# Designing a nanobody against a Sphingomonas MPN domain protein

The target is an MPN domain-containing protein from Sphingomonas, and the sequence used here may be just one domain of it. The binder is a nanobody of 113 residues.

Target sequence: MCHVHGVSSHHLILTGADRKRLQSPEDIRDILDKSFARSAFETIHIFHLDSDRHLLGRSVMGSEHEGEVELPIRRIIGEALELGSSMIVIAHNHPSGDPSPSRADQLATKKLADIARALDIRLLDHMILAGDHSYSFAESGLL

Starting nanobody: QVQLQESGGGLVQPGGSLRLSCAASGTLVSSTAMGWYRQAPGKERELVASITRLGRTDYAESVEGRFTISRDNVKNTLYLQMNSLKPEDTAMYYCRDFRSGSWGQGTQVTVSS

This is the structural model for those sequences.
Amino acid sequence: MCHVHGVSSHHLILTGADRKRLQSPEDIRDILDKSFARSAFETIHIFHLDSDRHLLGRSVMGSEHEGEVELPIRRIIGEALELGSSMIVIAHNHPSGDPSPSRADQLATKKLADIARALDIRLLDHMILAGDHSYSFAESGLL
Amino acid sequence: QVQLQESGGGLVQPGGSLRLSCAASGTLVSSTAMGWYRQAPGKERELVASITRLGRTDYAESVEGRFTISRDNVKNTLYLQMNSLKPEDTAMYYCRDFRSGSWGQGTQVTVSS
């Protein structure tokens, strides 16, 4: 099996759930499985939204290897262009239990936000879940 | 400018079928992601079916297995085939071009015994 560093599996999932508006972080948490925050491996969820915040689709990416999962910017943008997304939200977990963003998280998030903005796509938030704790880039003023 | 015109709504008995059409101009249905929304009185507009630029489809759980979104590239028209209609499907139905954000004027579907 051919692996890219930090990404060993990837699925674009068109949601079969109710296609509600995602108005708040609580709506994102309601969609995520409780096991997400407890996972021993980093996984990344990308939520694709129309301009009224209706969910168009979701991507899930993870690694079965020890390494951290790198934010796959090209793939996220490609999905957004296919789906016609106006807005995206990212969520990932930290197996360590510490929701603080790493330097790499911060740099990748800014790069994604800048690229998306140039394409008229808004990164609404990047959330990090770790056990019972969470961190939001938007609430912290980093978006 | 993108313009979208829905048609095909009407009054139908429970269990019946309708096919909605959305004629597009100013865009090609083959080159954009599109969706069908509905709005019942007193409720927010909801997305019930979508088709991506590459032709992948998705549906709200409440209509899965009963509704089918499709497009005809020659006629430049988006369709919604609605089968096994229920009173809960009563709503104004709109098509939308996701890239431009443009809406049609809507077509009324009423499912009533």

The site on the target is mostly loops, including Leu14 through Arg19 and Asp50 through Asp52, along with strand residues Leu12 and Leu56 and a helix carrying Glu82 and Leu83. Numbering runs sequentially along each chain and follows no antibody scheme.

All structures and outcomes here are computed predictions about the interface, and none is a measurement. Each candidate makes one substitution in the parent sequence, meaning the best design so far, and is compared with it.

1. Arg56, in the binder's CDR2 loop, forms a salt bridge with target Glu82 and rests against target Leu12 and Leu14. Is binding impaired by changing Arg56 to Trp? Result: Yes, predicted binding is severely impaired, and Arg56 stays. The candidate cannot be placed reliably on the target. Tryptophan offers plenty of surface for the leucines but has no positive charge for the glutamate, which may be the problem.

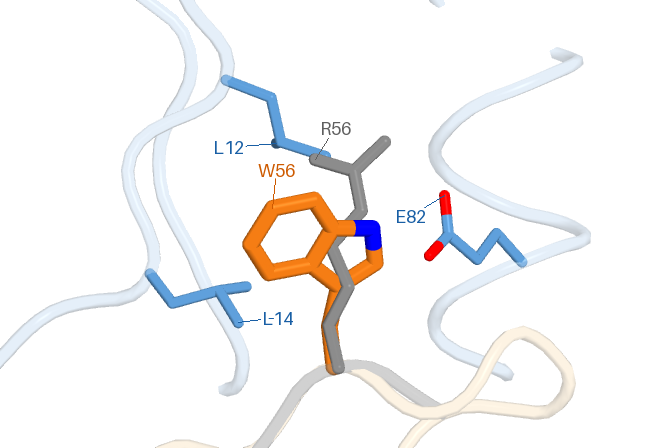
Arg56 to Trp, overlaid on the parent's pose near target Leu12, Leu14 and Glu82, with the old side chain gray, the new one orange and target residues blue. Here and below, any dashes link polar atoms that lie close in one sampled model; the text counts only contacts that most of the models share.

2. Phe98, in the binder's CDR3, lies against target Leu56 and Gly84. Should the Phe98 to Ile candidate bind worse than the parent sequence? Result: No, it is predicted to bind better, and it becomes the parent sequence. Isoleucine touches the same target residues, so the contacts alone don't explain the gain. A smaller, branched hydrophobic side chain may fit this patch more comfortably than a flat ring.

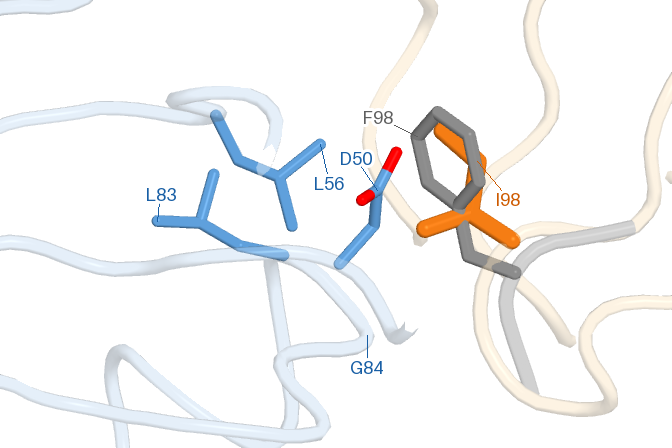
Phe98 to Ile, with target Asp50, Leu56, Leu83 and Gly84.

3. Also in CDR3, Arg96 makes salt bridges with target Asp50 and Asp52 and a hydrogen bond to Ser51 between them. With Arg96 to Tyr, is binding tightened or loosened? Result: Greatly loosened, by the look of the prediction, so the substitution is dropped. No dependable binding arrangement emerges. Tyrosine can donate a hydrogen bond, but a neutral ring probably cannot replace a positive charge beside this acidic loop.

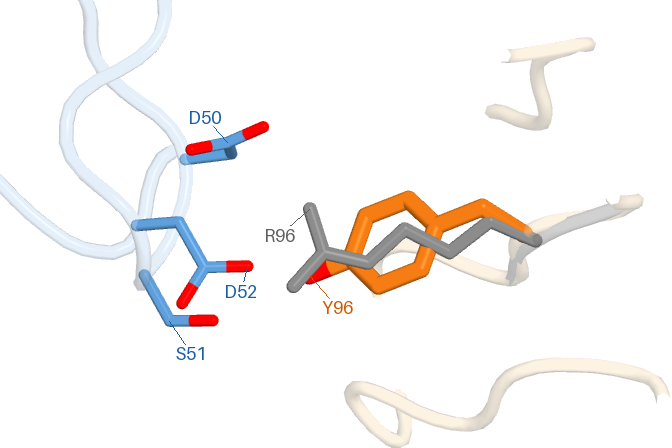
Arg96 to Tyr, overlaid on the parent's pose beside target Asp50, Ser51 and Asp52.

4. Asp58 in CDR2 touches target Leu14 and Thr15, hydrogen-bonds to the backbone of target Gly16 and forms a salt bridge with target Arg19. Is the binder improved by Asp58 to Gln? Result: It appears not; predicted binding hardly changes, and the parent sequence stands. Glutamine keeps the Leu14 contact and hydrogen-bonds to the backbone of target Leu56 instead. Either that bond compensates, or the lost salt bridge contributes little overall.

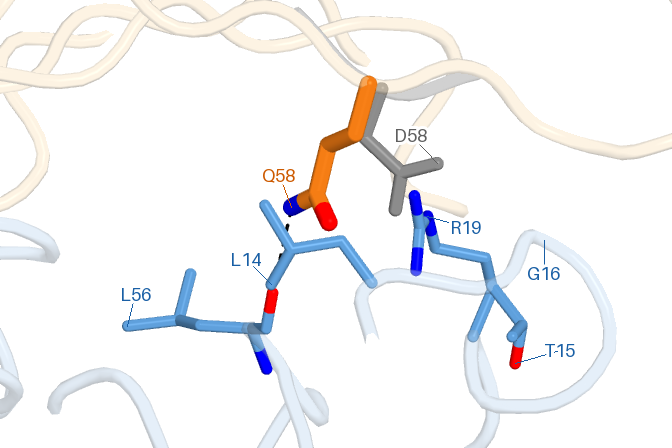
Asp58 to Gln, with target Leu14, Thr15, Gly16, Arg19 and Leu56.

5. In the current parent sequence, Arg56 touches target Leu14 and pairs with target Glu82. Does changing Arg56 to Tyr impair binding? Result: Yes, modelled binding suffers badly, and arginine is kept. The prediction gives no trustworthy complex. As with tryptophan, an aromatic side chain seems a poor exchange for the charge pair.

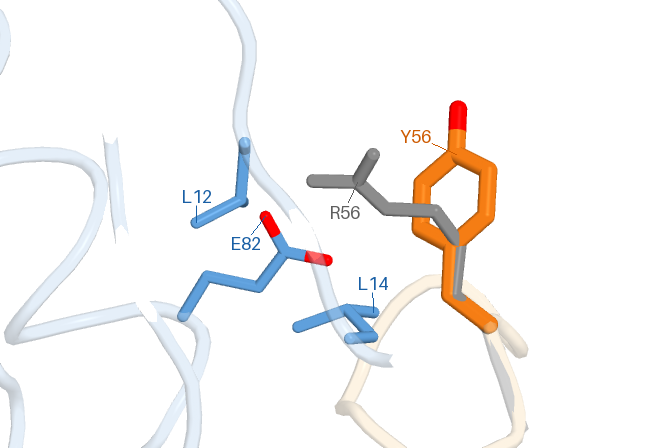
Arg56 to Tyr, superimposed on the parent's pose near target Leu12, Leu14 and Glu82.

6. The binder's Arg96 engages the target loop from Asp50 to Asp52. Should we expect Arg96 to Asn to bind worse than the parent sequence? Result: Yes, far worse in the prediction, and it is set aside. Its position on the target is uncertain. Asparagine is polar but short and neutral, which suggests that hydrogen-bonding ability alone is not enough here.

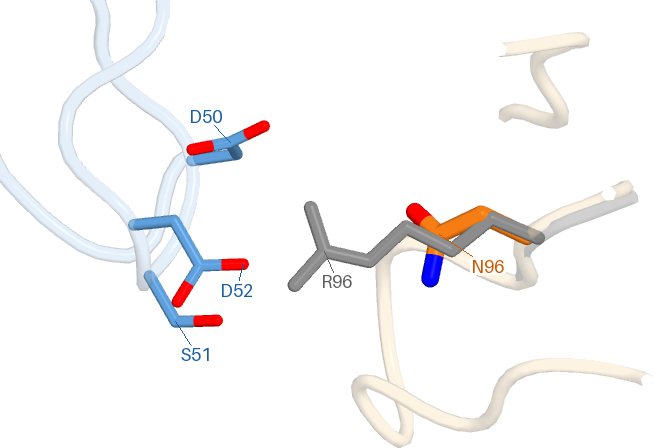
Arg96 to Asn, laid onto the parent's pose with target Asp50, Ser51 and Asp52.

7. The long side chain of binder Arg96 carries its charge out to target Asp50 and Asp52. Does Arg96 to Ser tighten or loosen binding? Result: It loosens predicted binding sharply, and the parent sequence is unchanged. No convincing placement is found. Since small serine fares badly just as large tyrosine does, missing charge and reach are a likelier explanation than crowding.

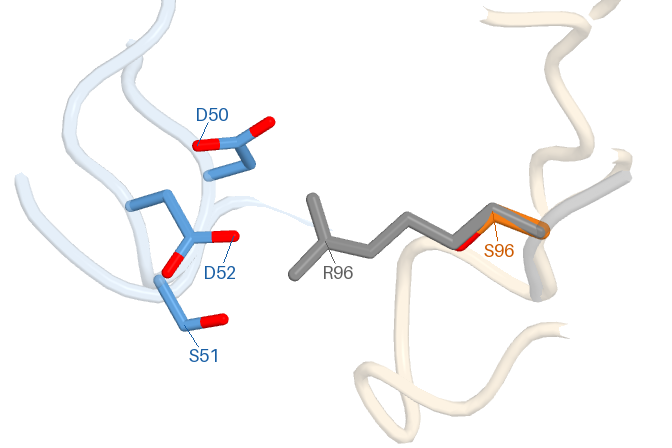
Arg96 to Ser, overlaid on the parent's pose next to target Asp50, Ser51 and Asp52.

8. Thr52 in CDR2 sits against target Glu82 and hydrogen-bonds to it. Is the binder improved by Thr52 to Arg? Result: It appears not; computed binding worsens greatly, so threonine stays. The complex cannot be modelled with confidence. A positive charge beside a glutamate sounds attractive, but arginine may be too long for a spot where threonine bonds at close range.

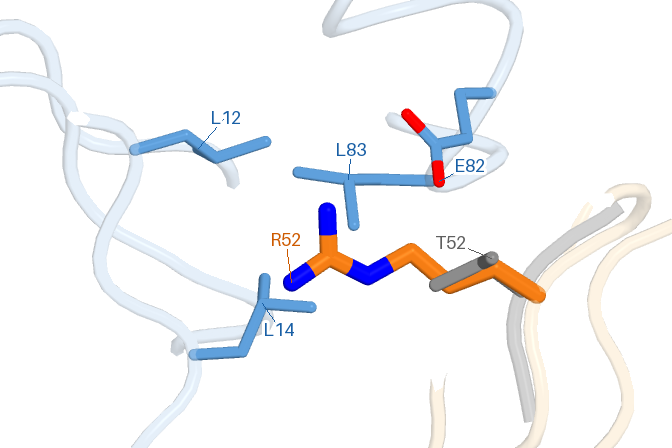
Thr52 to Arg, laid onto the parent's pose with target Leu12, Leu14, Glu82 and Leu83.

9. Back in CDR3, Arg96 bonds to target Ser51 and the aspartates on either side. Is binding impaired by Arg96 to Pro? Result: Yes, heavily, according to the prediction, and the candidate is discarded. It has no reliable bound structure. Proline may distort the loop, though the loss of charge it shares with tyrosine, asparagine and serine could be reason enough.

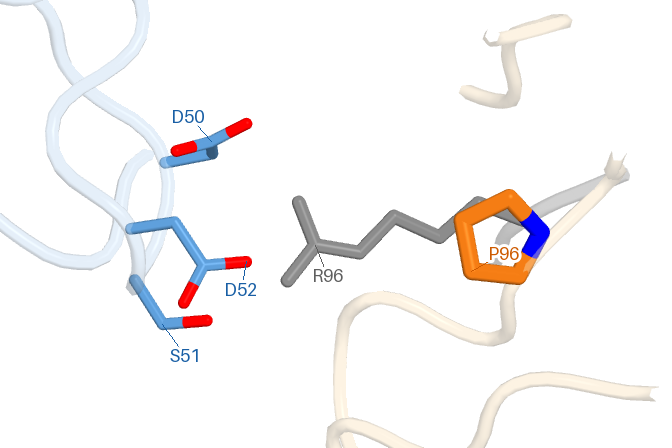
Arg96 to Pro, superimposed on the parent's pose beside target Asp50, Ser51 and Asp52.

10. Tyr59 in CDR2 only grazes target Gly16 and Arg19. Should Tyr59 to Met bind worse than the parent sequence? Result: No, it is expected to bind better, and Met59 is carried forward alongside Ile98. Methionine makes no consistent contact with the target in this model, so direct contacts do not explain the improvement.

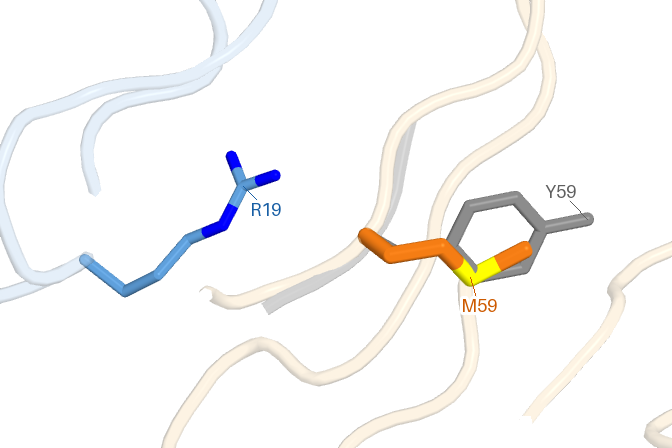
Tyr59 to Met, with target Arg19.

11. Leu54 in CDR2 leans on target Glu82. With Leu54 to Lys, is binding tightened or loosened? Result: Seemingly neither, as predicted binding is about the same, and leucine is retained. Lysine also rests against Glu82, without forming a salt bridge. Its hydrocarbon stem may simply do the job that leucine does.

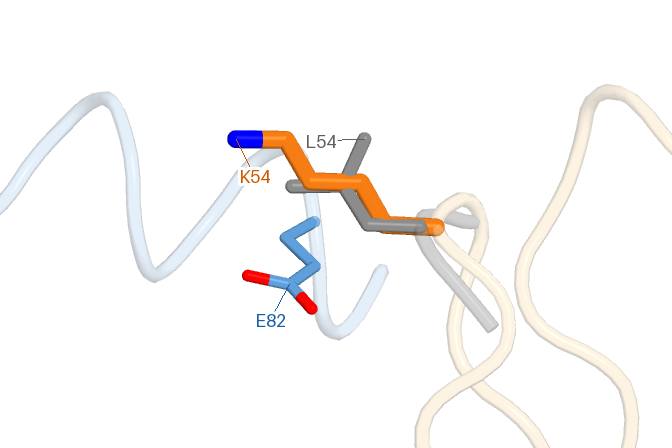
Leu54 to Lys, with target Glu82.

12. Binder Thr52 contacts that same target Glu82 through packing and a hydrogen bond. Does Thr52 to Gln improve the binder? Result: Apparently not; predicted binding is much worse, and Thr52 remains. No clear binding mode is found. Glutamine and arginine can both donate hydrogen bonds, so threonine's compact shape is probably part of what matters.

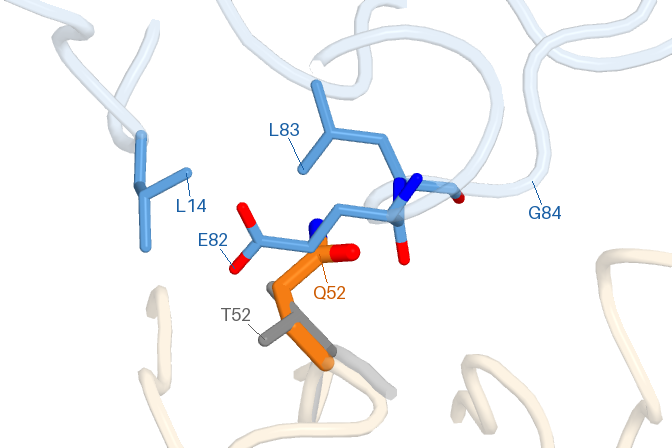
Thr52 to Gln, overlaid on the parent's pose near target Leu14, Glu82, Leu83 and Gly84.

13. Binder Asp58 now hydrogen-bonds to the backbone of target Thr15, while still touching target Leu14 and Thr15 and pairing with target Arg19. Is binding impaired by Asp58 to Gly? Result: Not at all; predicted binding is enhanced, and Gly58 joins the parent sequence. Glycine only brushes those residues. Elsewhere, binder Leu47 gains contact with target Leu56, and binder Ser50 recovers the hydrogen bond to target Arg19 seen in the starting design, while binder Arg56 loses touch with target Leu14. Removing the side chain may let its neighbors settle more favorably against the target.

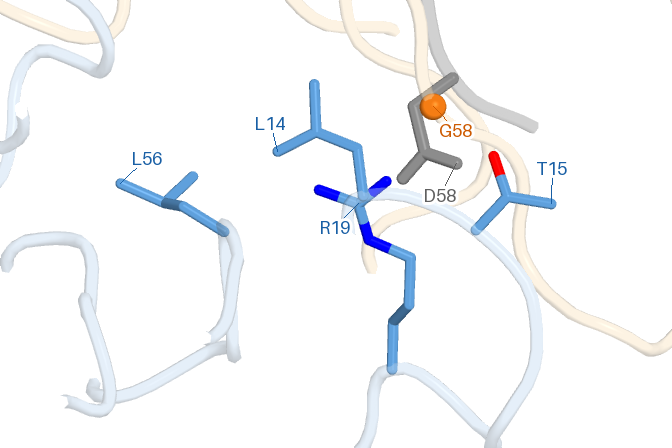
Asp58 to Gly, with target Leu14, Thr15, Arg19 and Leu56.

14. Arg99 in CDR3 rests against target Gly84. Should the Arg99 to Ile candidate bind worse than the parent sequence? Result: Yes, it is predicted to be far worse, and it is not kept. The model cannot settle on a placement. Such a modest original contact does not explain so large a loss, although a side chain that branches near the backbone might alter the shape of CDR3.

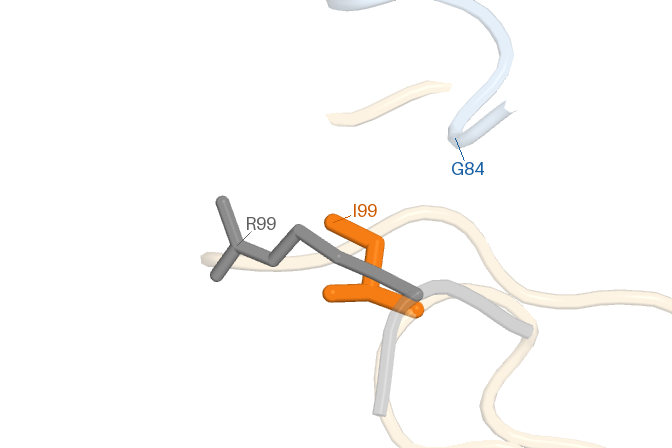
Arg99 to Ile, with target Gly84.

15. The remaining contact of binder Arg56 is its salt bridge with target Glu82. With Arg56 to Val, does binding tighten or loosen? Result: It loosens greatly in the prediction, so Arg56 stays. There is no dependable complex to inspect. Valine, tyrosine and tryptophan differ widely in size but are all uncharged, which points to the salt bridge as the important feature.

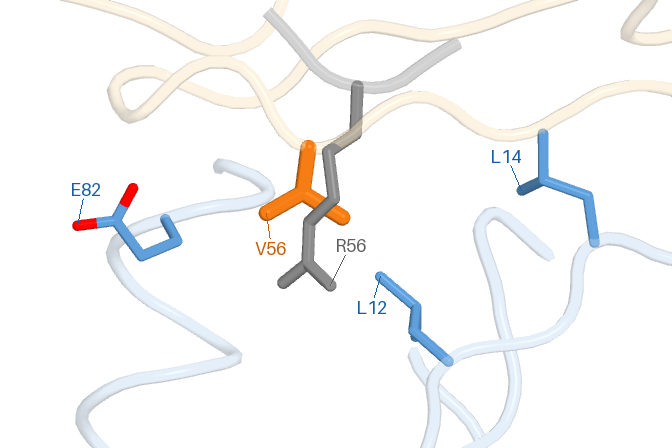
Arg56 to Val, with target Leu12, Leu14 and Glu82.

16. Binder Gly58 makes only glancing contact with target Leu14, Thr15 and Arg19. Is the binder improved by Gly58 to Leu? Result: It appears not; modelled binding worsens, and glycine is retained. Leucine does nestle against target Leu14, but the hydrogen bond from binder Ser50 to target Arg19 disappears. This fits the idea that room at position 58 is worth more than the contacts that aspartate, glutamine or leucine supplies.

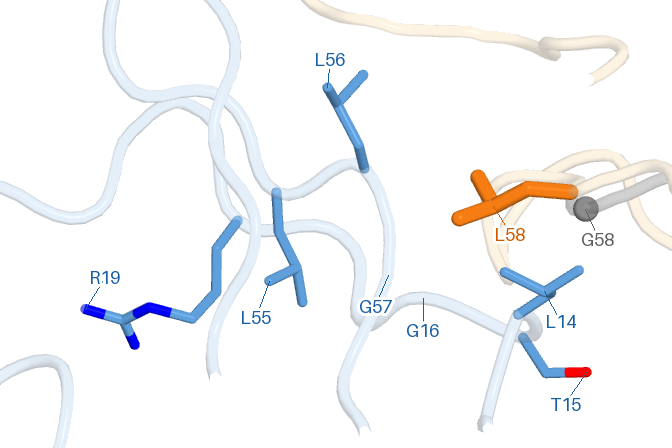
Gly58 to Leu, with target Leu14, Thr15, Gly16, Arg19, Leu55, Leu56 and Gly57.

17. In the current parent sequence, the backbone of Met59 hydrogen-bonds to target Thr15. Does Met59 to Phe impair binding? Result: No, predicted binding is preserved, but with no clear gain methionine stays. Phenylalanine makes the same bond. The swap is probably tolerated because the contact runs through the main chain.

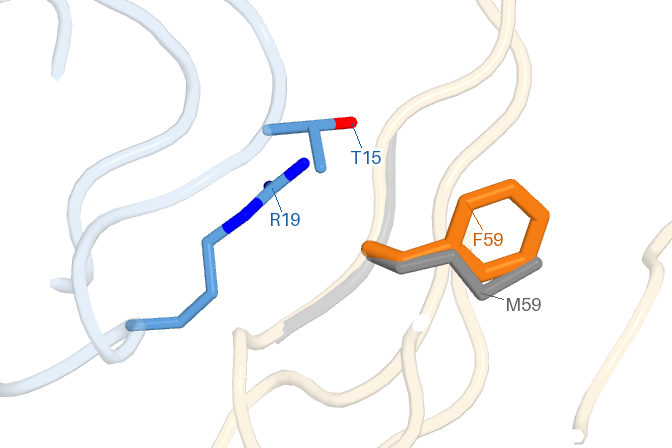
Met59 to Phe, with target Thr15 and Arg19.

18. Binder Arg99 still lies against target Gly84. Should Arg99 to Val bind worse than the parent sequence? Result: Yes, it is computed to bind worse, and arginine is kept. The nanobody adopts a different pose, with its Val99 against target Ser140. Taken with the isoleucine result, this suggests that Arg99 helps maintain the binding arrangement, or that branching near the backbone disturbs it.

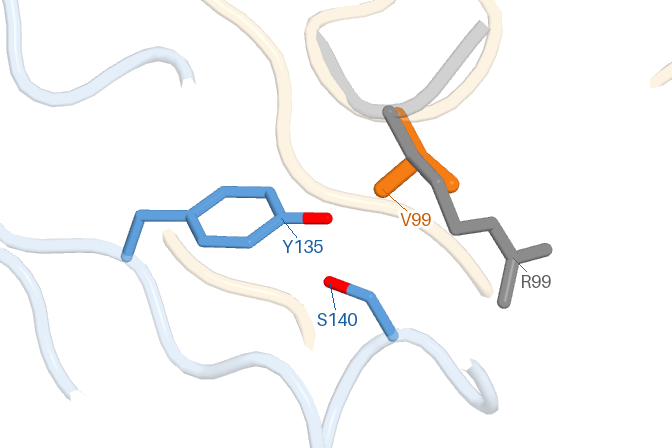
Arg99 to Val, with the parent binder laid onto the candidate's pose near target Tyr135 and Ser140.

The best design overall combines Phe98 to Ile, Tyr59 to Met and Asp58 to Gly. It is predicted to bind far better than the starting nanobody, and its interface is modelled with confidence.

Final nanobody: QVQLQESGGGLVQPGGSLRLSCAASGTLVSSTAMGWYRQAPGKERELVASITRLGRTGMAESVEGRFTISRDNVKNTLYLQMNSLKPEDTAMYYCRDIRSGSWGQGTQVTVSS

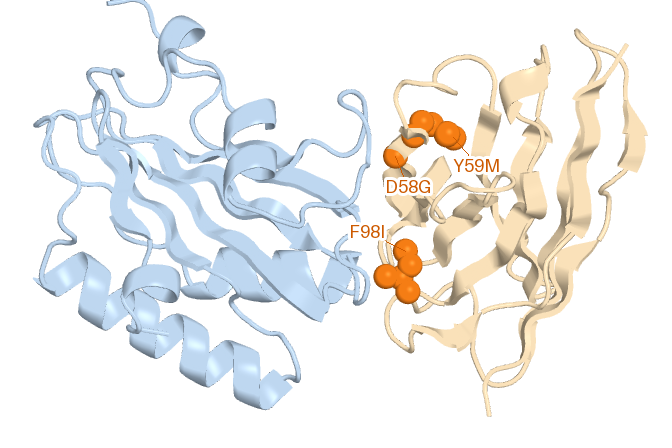
The whole final complex, with the target pale blue, the binder pale orange and the side chains that differ from the start as orange spheres.

So what does this target want from a binder? Above all, the predictions favor arginines facing its acidic patches: binder Arg96 at target Asp50 and Asp52, and binder Arg56 at target Glu82. They also favor a compact hydrogen-bonding side chain, binder Thr52, beside that glutamate. The nanobody's framework adds contacts that no candidate tests, including Tyr37 with target Asp50 and His54, and Glu44 with target Arg21.

Around those anchors, the predictions prefer isoleucine to phenylalanine at binder position 98, against target Leu56 and Gly84. They favor glycine at 58, even at the cost of a salt bridge, and arginine at 99. Other binder positions are more forgiving: 54 accepts leucine or lysine, and at 59 methionine does better than tyrosine, with phenylalanine matching methionine in a later parent sequence.

The substitutions to avoid, going by these predictions, are uncharged residues at binder positions 56 and 96, long side chains at 52, added bulk at 58, and isoleucine or valine at 99.